Target, DUF1127 domain-containing protein from *Sulfitobacter marinus* (possibly one domain of it): MAYLNATTAPSLADRFNAVMSMIATRRKQARVYRATFNELSSLSNRELADLGMSRSQIRSIALETGRNAA
Starting antibody, heavy and light variable chains, each numbered sequentially from its first residue: VH: QVQLVQSGGGVVQPRRSLRLSCAASGFTFEFYYMHWVRQAPGKGLEWVAVISLDGERKYYADSVKGRFTVSRDNSKNTLYLQMNSLRAEDTSVYYCARLVLNIVDGRLTTLSFDTWGQGTLVTVSS VL: QPVLTQPPSASGSPGQRVTISCSGSSSNIDGVYINWYQQLPGTAPKLLIYSNNNRPSGVPDRFSGSKSGTSASLAISGLQSEDEAVYYCAANDGKRIIVVVFGGGTKLTVL

A model of the two together, with the target as the first chain:
């Protein structure tokens, strides 16, 4: 009969903290995405051109910005 | 992790050319403005060049305009600086840097350099 | 495009508070956001403050930024020997916001 090594397994508290940390990170990423998308979407075409971007790029840029909000 | 790793520096004679590279990892390179910033020995930071996401828009400091060309290869996650007609005053540490949007309280406020390469020394001497 | 002016040097003793100023040349920096960068000896610059008074993650709260219509300031409280560095203010260009302009830098000496 093989034993699992309990001293190397993460505790229940460790697993809970990891899940809570991941949820917090994903919520932050979602907030950053929404804030970035909403702000860039509110800019005029002239203002977007000054940033060197087109309106078609906003969603992709916002998703990337949110993803990098660690 | 977000990282910029530079290469291509060295000692070169005046009026010769040199190409610097900046390899990016840990982020989707094509969605970021990329810059070159230089620093002459004992001097301050001098912005040199910027290139847009798709490589179509480029701006240069007056001090390098017509001699330096910034470019990027988004398939290789790499930023380049081609430096032609080098002069002694081009002697500097060259940094690549990633420019990011800063949204504060739901508004775009500024763009800032959140990640810098390690720097590479270019020495132009006879 | 603004020309940003900083004093060339500043100094303080450990535990003291020091401020470094940044002012615009022609039209003030009113309505212009200021970023601050720290450059420790022999290293690449590091973003210290963005959008006048925001700290990125990992920057201690003893670093603070402020701006009033004619100038911006970086304040360092509880000064430590490792704060000895050159500090640069920076702004985005008014016409081409993706272009960045740096101040001349302030060398901070911890006595």
């Amino acid at each position: 009969m093989a034993y699992l090594n309990a001293t190397t397994a993460p505790s229940l508290a460790d697993r809970f903290n990891a899940v809570m940390s991941m949820i917090a990170t994903r919520r932050k990423q979602a907030r950053v995405y929404r804030a970035t998308f909403n702000e860039l979407s509110s800019l005029s075409n002239r203002e977007l051109a000054d940033l060197g971007m087109s309106r078609s790029q906003i969603r992709s840029i916002a998703l990337e910005t949110g993803r990098n909000a660690a | 992790q977000v990282q910029l790793v530079q290469s291509g520096g060295g000692v070169v004679q005046p009026r010769r050319s040199l190409r610097l590279s900046c390899a990016a990892s840990g982020f989707t390179f094509e969605f970021y403005y990329m810059h070159w910033v230089r620093q002459a020995p004992g001097k301050g930071l001098e912005w040199v060049a910027v290139i847009s996401l798709d490589g179509e828009r480029k701006y240069y400091a007056d001090s390098v305009k017509g001699r330096f060309t910034v470019s990027r290869d988004n398939s290789k996650n790499t930023l380049y600086l081609q430096m032609n007609s080098l002069r002694a005053e081009d002697t500097s540490v060259y940094y690549c840097a990633r420019l990011v949007l800063n949204i504060v309280d739901g508004r775009l406020t500024t763009l800032s350099f959140d990640t810098w390469g390690q720097g590479t020394l270019v020495t132009v001497s006879s | 495009q603004p020309v940003l002016t900083q004093p060339p040097s500043a100094s303080g003793s450990p535990g003291q508070r020091v401020t470094i100023s940044c002012s615009g040349s022609s039209s003030n920096i009113d309505g212009v956001y200021i970023n601050w960068y720290q450059q420790l000896p022999g290293t690449a610059p590091k973003l210290l403050i963005y959008s006048n008074n925001n700290r990125p993650s990992g920057v201690p709260d003893r670093f603070s930024g402020s701006k009033s219509g004619t100038s911006a300031s970086l304040a360092i409280s509880g000064l430590q020997s490792e704060d000895e560095a050159v500090y640069y203010c920076a702004a985005n260009d008014g016409k081409r916001i993706i272009v960045v302009v740096f101040g001349g830098g302030t060398k901070l000496t911890v006595l």
Every structure, contact and outcome described here was computed by a model; none was measured in an experiment.

Trial 1 made the change Phe31His in the heavy chain, and it was predicted to weaken binding to the target. Phe31 sits in the first heavy-chain loop, CDR-H1, where its ring lay against the target's Ser60 and Glu64. The model could not settle on a position for His31, so what the new side chain does there is unclear. One plausible reason for the loss is that histidine is smaller and more polar than phenylalanine, and so covers this patch less well. The starting antibody remained the current lead.

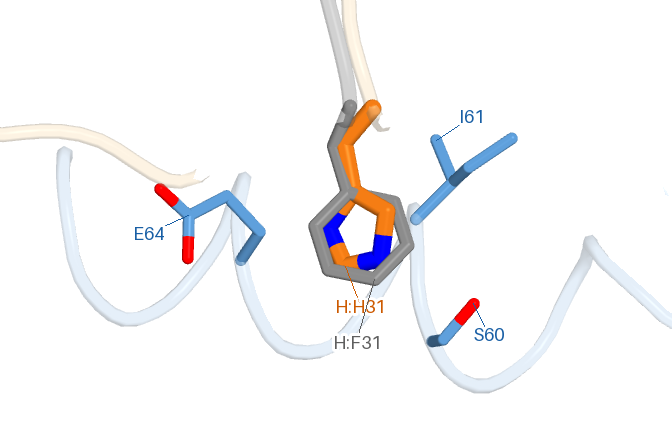
Close-up of heavy Phe31His, with the old side chain in gray, the new one in orange and the target's Ser60, Ile61 and Glu64 in blue. In every panel, a dashed line is a polar contact in that particular model; the description keeps to bonds found in a majority of the models.

Trial 2 turned to the third heavy-chain loop, CDR-H3, with the change Leu108Val. Predicted engagement of the target by this variant waned sharply. Leu108 had done two jobs: its backbone hydrogen-bonded to the target's Glu39, and its side chain packed against Glu39 and Leu51. Val108 could not be placed with confidence, so neither job can be assumed to survive. Valine is just as greasy as leucine but shorter, which suggests that reach mattered here. The current lead was unchanged.

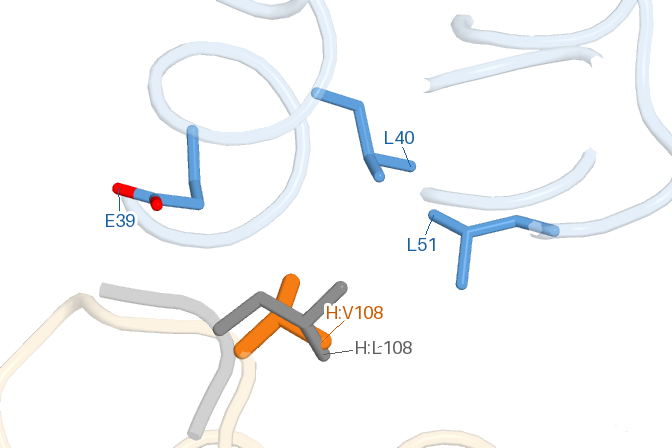
Close-up of heavy Leu108Val, with the old side chain in gray, the new one in orange and the target's Glu39, Leu40 and Leu51 in blue.

Trial 3 made the change Tyr33Val in CDR-H1 of the heavy chain. The complex between the target and this variant was predicted to bind more tightly than the current lead. That is surprising from the residue's own contacts: Tyr33 had packed on the target's Leu51 and hydrogen-bonded to its backbone, whereas Val33 only grazed Leu51 and Gly52. The gains lay next door, in CDR-H2. Heavy Ser52 now packed on the target's Gly52, heavy Leu53 formed a backbone-to-backbone hydrogen bond with that same glycine, and heavy Arg57 shifted its packing from Gly52 to Ala49. In CDR-H3, heavy Ile103 gave up contacts with Ala35 and Glu39. Perhaps the smaller side chain made room for the neighboring loop to settle closer. Tyr33Val was carried forward.

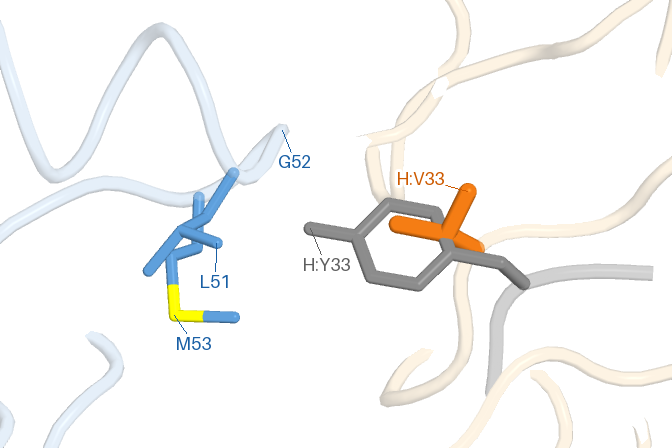
Close-up of heavy Tyr33Val, with the old side chain in gray, the new one in orange and the target's Leu51, Gly52 and Met53 in blue.

Trial 4 tested Ser52Arg in CDR-H2 of the heavy chain; with this change made, binding to the target was likely to be poorer, according to the prediction. Ser52 had packed on the target's Gly52. Arg52 kept that contact and added a side-chain hydrogen bond to the backbone of Ala49, and several CDR-H3 residues picked up new packing. Against this, heavy Leu53 lost its backbone bond to Gly52, heavy Arg57 lost Ala49, and heavy Arg107 lost Glu39. A bulky, charged side chain in place of a small one may have cost the surrounding residues more than it brought. The lead still carried only Tyr33Val.

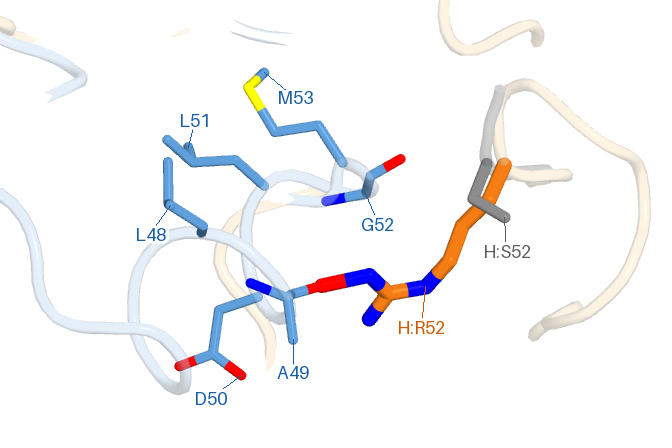
Close-up of heavy Ser52Arg, with the old side chain in gray, the new one in orange and the target's Leu48, Ala49, Asp50, Leu51, Gly52 and Met53 in blue.

Trial 5 made the change Thr28Asn in CDR-H1 of the heavy chain, which appeared, in the prediction, to improve binding to the target. Thr28 had hydrogen-bonded to the target's Glu64 through both its backbone and its side chain. Asn28 kept both bonds and also packed against Glu64. Elsewhere, heavy Phe31 reached Ile61, while heavy Leu53 and Leu101 both came to rest on Met53. Asparagine is a little larger than threonine and still neutral and polar, which probably suits a spot beside an acid. Thr28Asn joined Tyr33Val in the current lead.

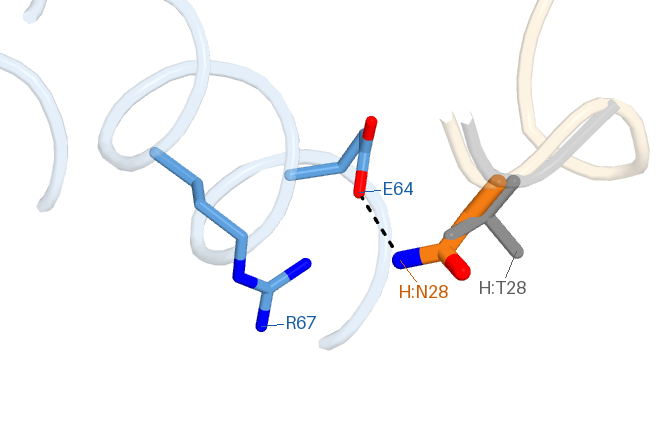
Close-up of heavy Thr28Asn, with the old side chain in gray, the new one in orange and the target's Glu64 and Arg67 in blue.

Trial 6 moved to the light chain, with Asp30Ala in CDR-L1. The predicted binding outcome, with the current lead as the point of comparison, was a wash. Neither Asp30 nor Ala30 held any steady contact with the target, so there was little at this position to gain or lose. Heavy Arg57 did pick up a side-chain hydrogen bond to the backbone of the target's Ala49, but with no visible benefit. The change was not carried forward.

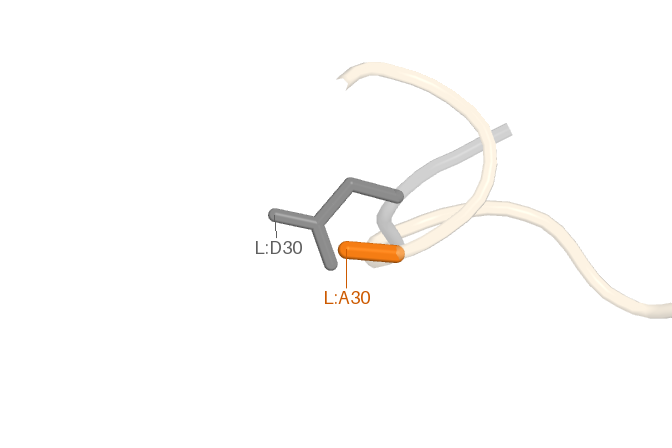
Close-up of light Asp30Ala, with the old side chain in gray and the new one in orange; no target residue is close enough to be drawn.

Trial 7 made the change Gly106Val in CDR-H3 of the heavy chain, and it was predicted to leave binding to the target about as it was. Gly106 had only brushed the target's Ala35 and Glu39, and Val106 did the same. The added side chain evidently found no new surface to cover. The current lead stayed in place.

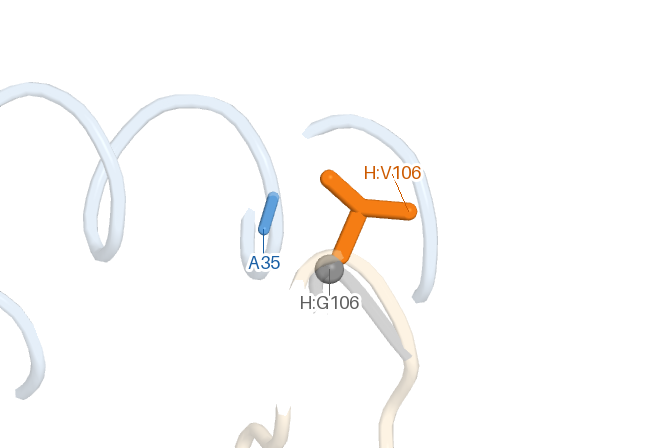
Close-up of heavy Gly106Val, with the old side chain in gray, the new one in orange and the target's Ala35 in blue.

Trial 8 tried Leu53Ile in CDR-H2 of the heavy chain. Predicted engagement of the target persisted, essentially unchanged. Leu53 had packed on the target's Met53, Gln57 and Ile61 while its backbone bonded to that of Gly52. Ile53 kept everything except the contact with Met53, and heavy Arg57 gained a side-chain bond to the backbone of Ala49. Swapping one greasy side chain for another of equal size is a mild change, which fits the result. Leu53 stayed in the lead.

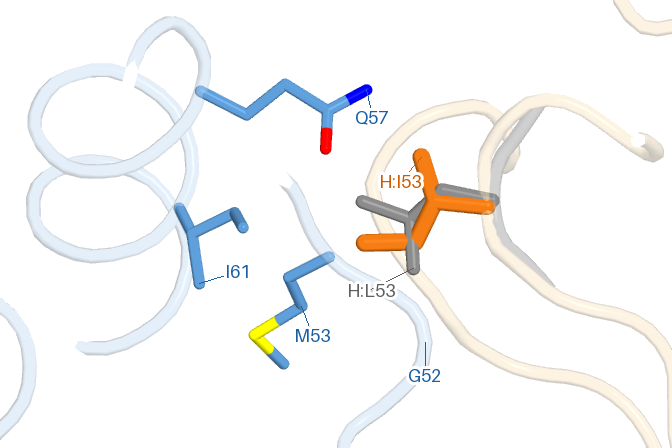
Close-up of heavy Leu53Ile, with the old side chain in gray, the new one in orange and the target's Gly52, Met53, Gln57 and Ile61 in blue.

Trial 9 made a similar swap in CDR-H3, Ile103Leu in the heavy chain. The complex with this variant was predicted to bind about as tightly as the current lead. Ile103 had packed on the target's Thr36; Leu103 kept that contact and added Ala35. Heavy Arg57 again bonded to the backbone of Ala49, and light Ile97 touched Asp50. These extras brought no predicted gain, and the contacts do not say why. Ile103 was kept.

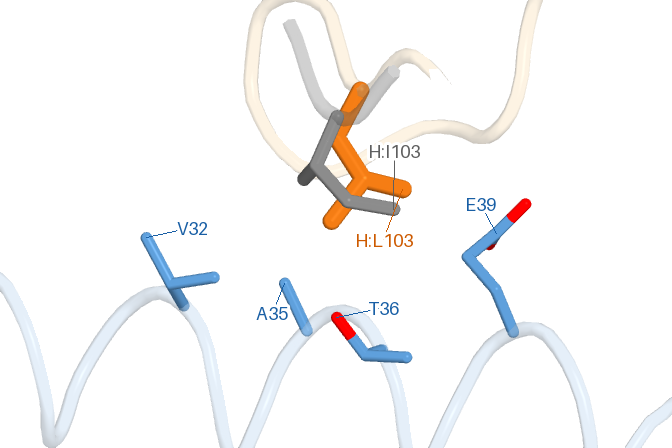
Close-up of heavy Ile103Leu, with the old side chain in gray, the new one in orange and the target's Val32, Ala35, Thr36 and Glu39 in blue.

Trial 10 returned to CDR-H2 with Leu53Glu in the heavy chain. With this change, binding to the target was likely to be poorer, the model indicated. The firm packing on Met53, Gln57 and Ile61 and the backbone bond to Gly52 gave way to loose brushes with Leu51, Gly52, Met53 and Ile61. Heavy Phe31 also lost Ile61, and heavy Leu101 lost Leu40 and Met53. A negative charge is probably a poor neighbor for the greasy Met53 and Ile61. The current lead was unchanged.

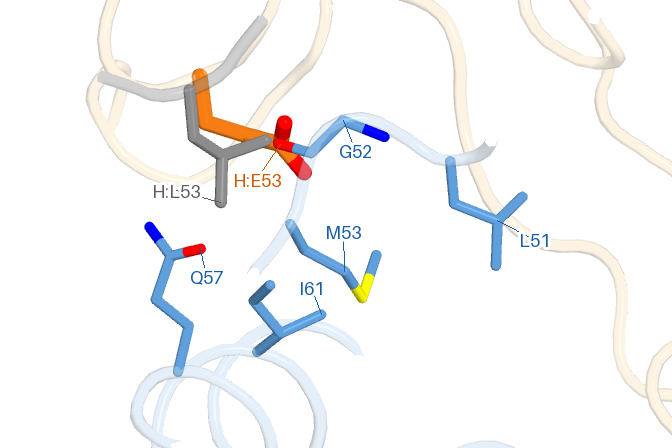
Close-up of heavy Leu53Glu, with the old side chain in gray, the new one in orange and the target's Leu51, Gly52, Met53, Gln57 and Ile61 in blue.

Trial 11 tested a third replacement at that position, Leu53Thr, which appeared to improve binding to the target, again as a prediction. Thr53 gave up the packing on Met53, Gln57 and Ile61 but kept the backbone bond to Gly52. Its side chain added hydrogen bonds to the backbone of Gly52 and to Gln57. Heavy Val33 now packed on Gly52, although heavy Asn28 lost its backbone bond to Glu64. A small, neutral side chain that can hydrogen-bond seems to suit this spot better than a purely greasy one. The current lead now held Tyr33Val + Thr28Asn + Leu53Thr.

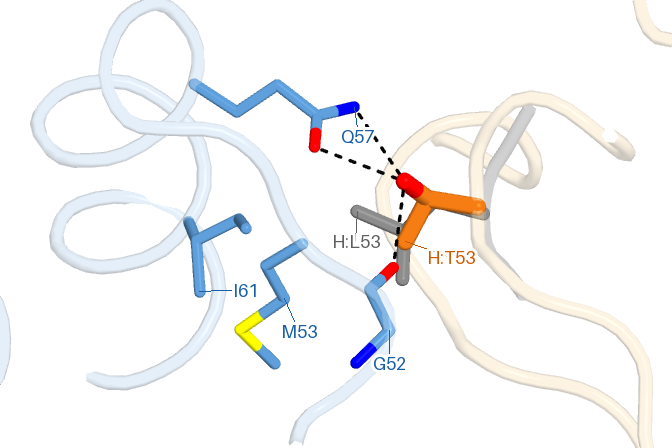
Close-up of heavy Leu53Thr, with the old side chain in gray, the new one in orange and the target's Gly52, Met53, Gln57 and Ile61 in blue.

Trial 12 made the change Ile103Ser in CDR-H3 of the heavy chain. Compared with the current lead, the predicted binding outcome was a large loss. Ile103 had packed on the target's Val32 and Thr36, and Ser103 held no steady contact at all. Heavy Asn28 regained its backbone bond to Glu64, but heavy Phe31 lost its packing there. Serine is small and polar, and so probably left a greasy patch uncovered. Ile103 stayed.

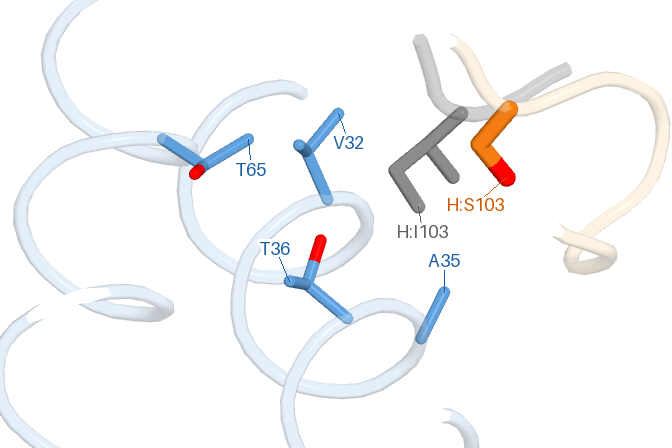
Close-up of heavy Ile103Ser, with the old side chain in gray, the new one in orange and the target's Val32, Ala35, Thr36 and Thr65 in blue.

Trial 13 made the change Leu101Tyr, also in CDR-H3 of the heavy chain, and the prediction left binding to the target about the same. Leu101 had packed on Leu40 and Met53. Tyr101 kept Met53, exchanged Leu40 for Leu51 and Ile61, and added a side-chain hydrogen bond to the backbone of Leu51. Heavy Ile103 and Leu108 gained packing too. A longer list of contacts did not bring a better prediction, and nothing in the contacts explains that. The lead kept Leu101.

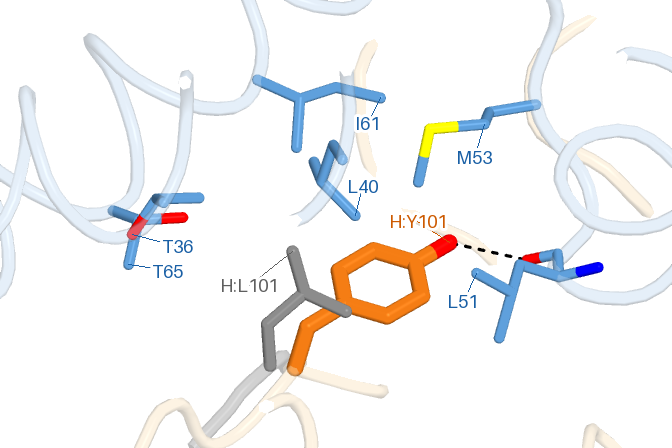
Close-up of heavy Leu101Tyr, with the old side chain in gray, the new one in orange and the target's Thr36, Leu40, Leu51, Met53, Ile61 and Thr65 in blue.

Trial 14 tested Arg107Tyr, again in CDR-H3 of the heavy chain. Predicted engagement of the target held steady. Arg107 had formed a salt bridge with the target's Glu39; Tyr107 packed against the same residue instead, and heavy Phe31 gained a contact with Gln57. Packing by the aromatic ring may have made up for the lost charge pairing. Arg107 was retained.

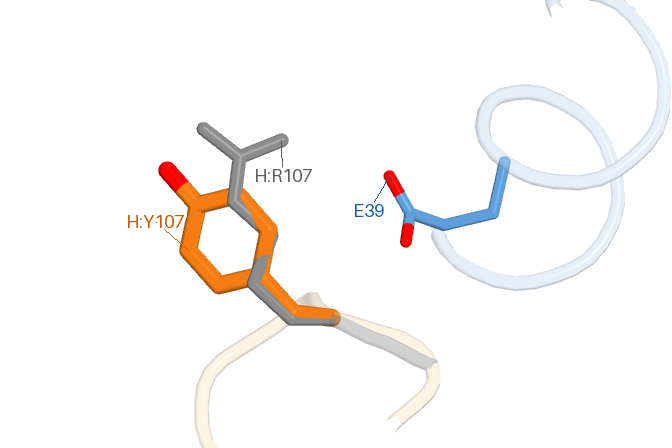
Close-up of heavy Arg107Tyr, with the old side chain in gray, the new one in orange and the target's Glu39 in blue.

Trial 15 went back to CDR-H1 with Asn28Asp in the heavy chain. The complex with this variant was predicted to bind less tightly than the current lead. Asn28 had used its side chain to hydrogen-bond to Glu64 and had packed against it. Asp28 still packed there and bonded through its backbone, but the side-chain bond was gone and two negative charges now sat close together. Their repulsion is the likely reason for the loss. Asn28 stayed.

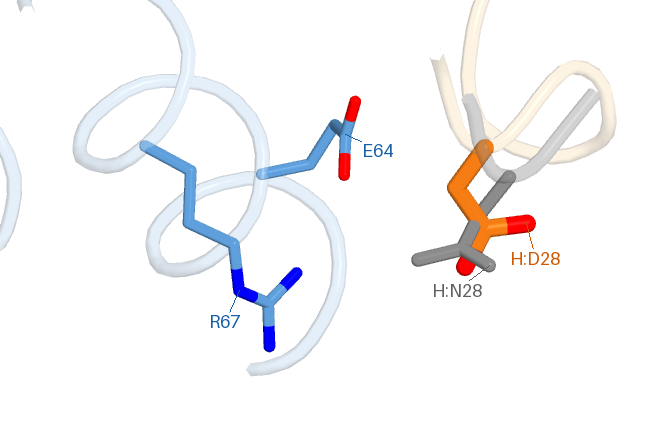
Close-up of heavy Asn28Asp, with the old side chain in gray, the new one in orange and the target's Glu64 and Arg67 in blue.

The best design was therefore the lead set in trial 11, with heavy Thr28Asn + Tyr33Val + Leu53Thr and an untouched light chain. It was predicted to bind far better than the starting antibody.

Best design, heavy and light variable chains: VH: QVQLVQSGGGVVQPRRSLRLSCAASGFNFEFYVMHWVRQAPGKGLEWVAVISTDGERKYYADSVKGRFTVSRDNSKNTLYLQMNSLRAEDTSVYYCARLVLNIVDGRLTTLSFDTWGQGTLVTVSS VL: QPVLTQPPSASGSPGQRVTISCSGSSSNIDGVYINWYQQLPGTAPKLLIYSNNNRPSGVPDRFSGSKSGTSASLAISGLQSEDEAVYYCAANDGKRIIVVVFGGGTKLTVL

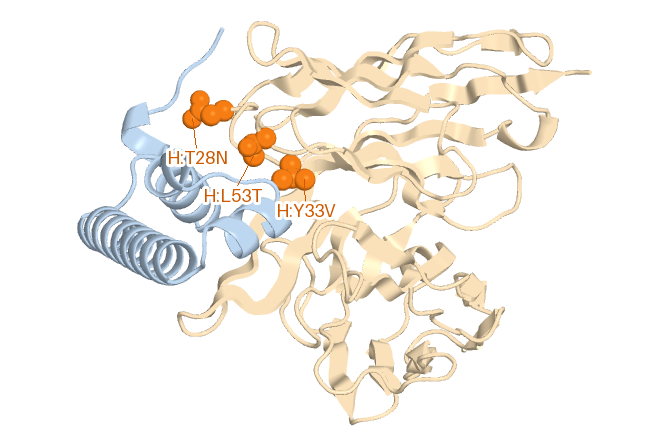
The whole final complex, with the target in pale blue, the binder in pale orange and the side chains that differ from the start, at heavy positions 28, 33 and 53, as orange spheres.

Taken together, the predictions favor a binder that meets this target mainly through its heavy chain. In CDR-H3, position 103 wants a greasy side chain against Val32 and Thr36: isoleucine and leucine did equally well, and serine did badly. Position 108 favors leucine over the shorter valine. Positions 101 and 107 are more forgiving, since a tyrosine served about as well as the original residue at each.

In CDR-H1, position 28 favors a neutral, polar side chain beside the target's Glu64, with asparagine ahead of both threonine and aspartate. Position 31 favors phenylalanine over histidine. Position 33 did better with valine than with tyrosine, though the reason is only a guess. In CDR-H2, position 52 favors small serine over arginine, and position 53 favors threonine, which can hydrogen-bond to Gly52 and Gln57; leucine and isoleucine came next, and glutamate last.

What to avoid, on these predictions, is negative charge at heavy positions 28 and 53, a bulky charged residue at 52, and a small polar one at 103. Counting contacts is not enough either: several changes added some without any predicted gain, and Tyr33Val gave up its own and still came out ahead.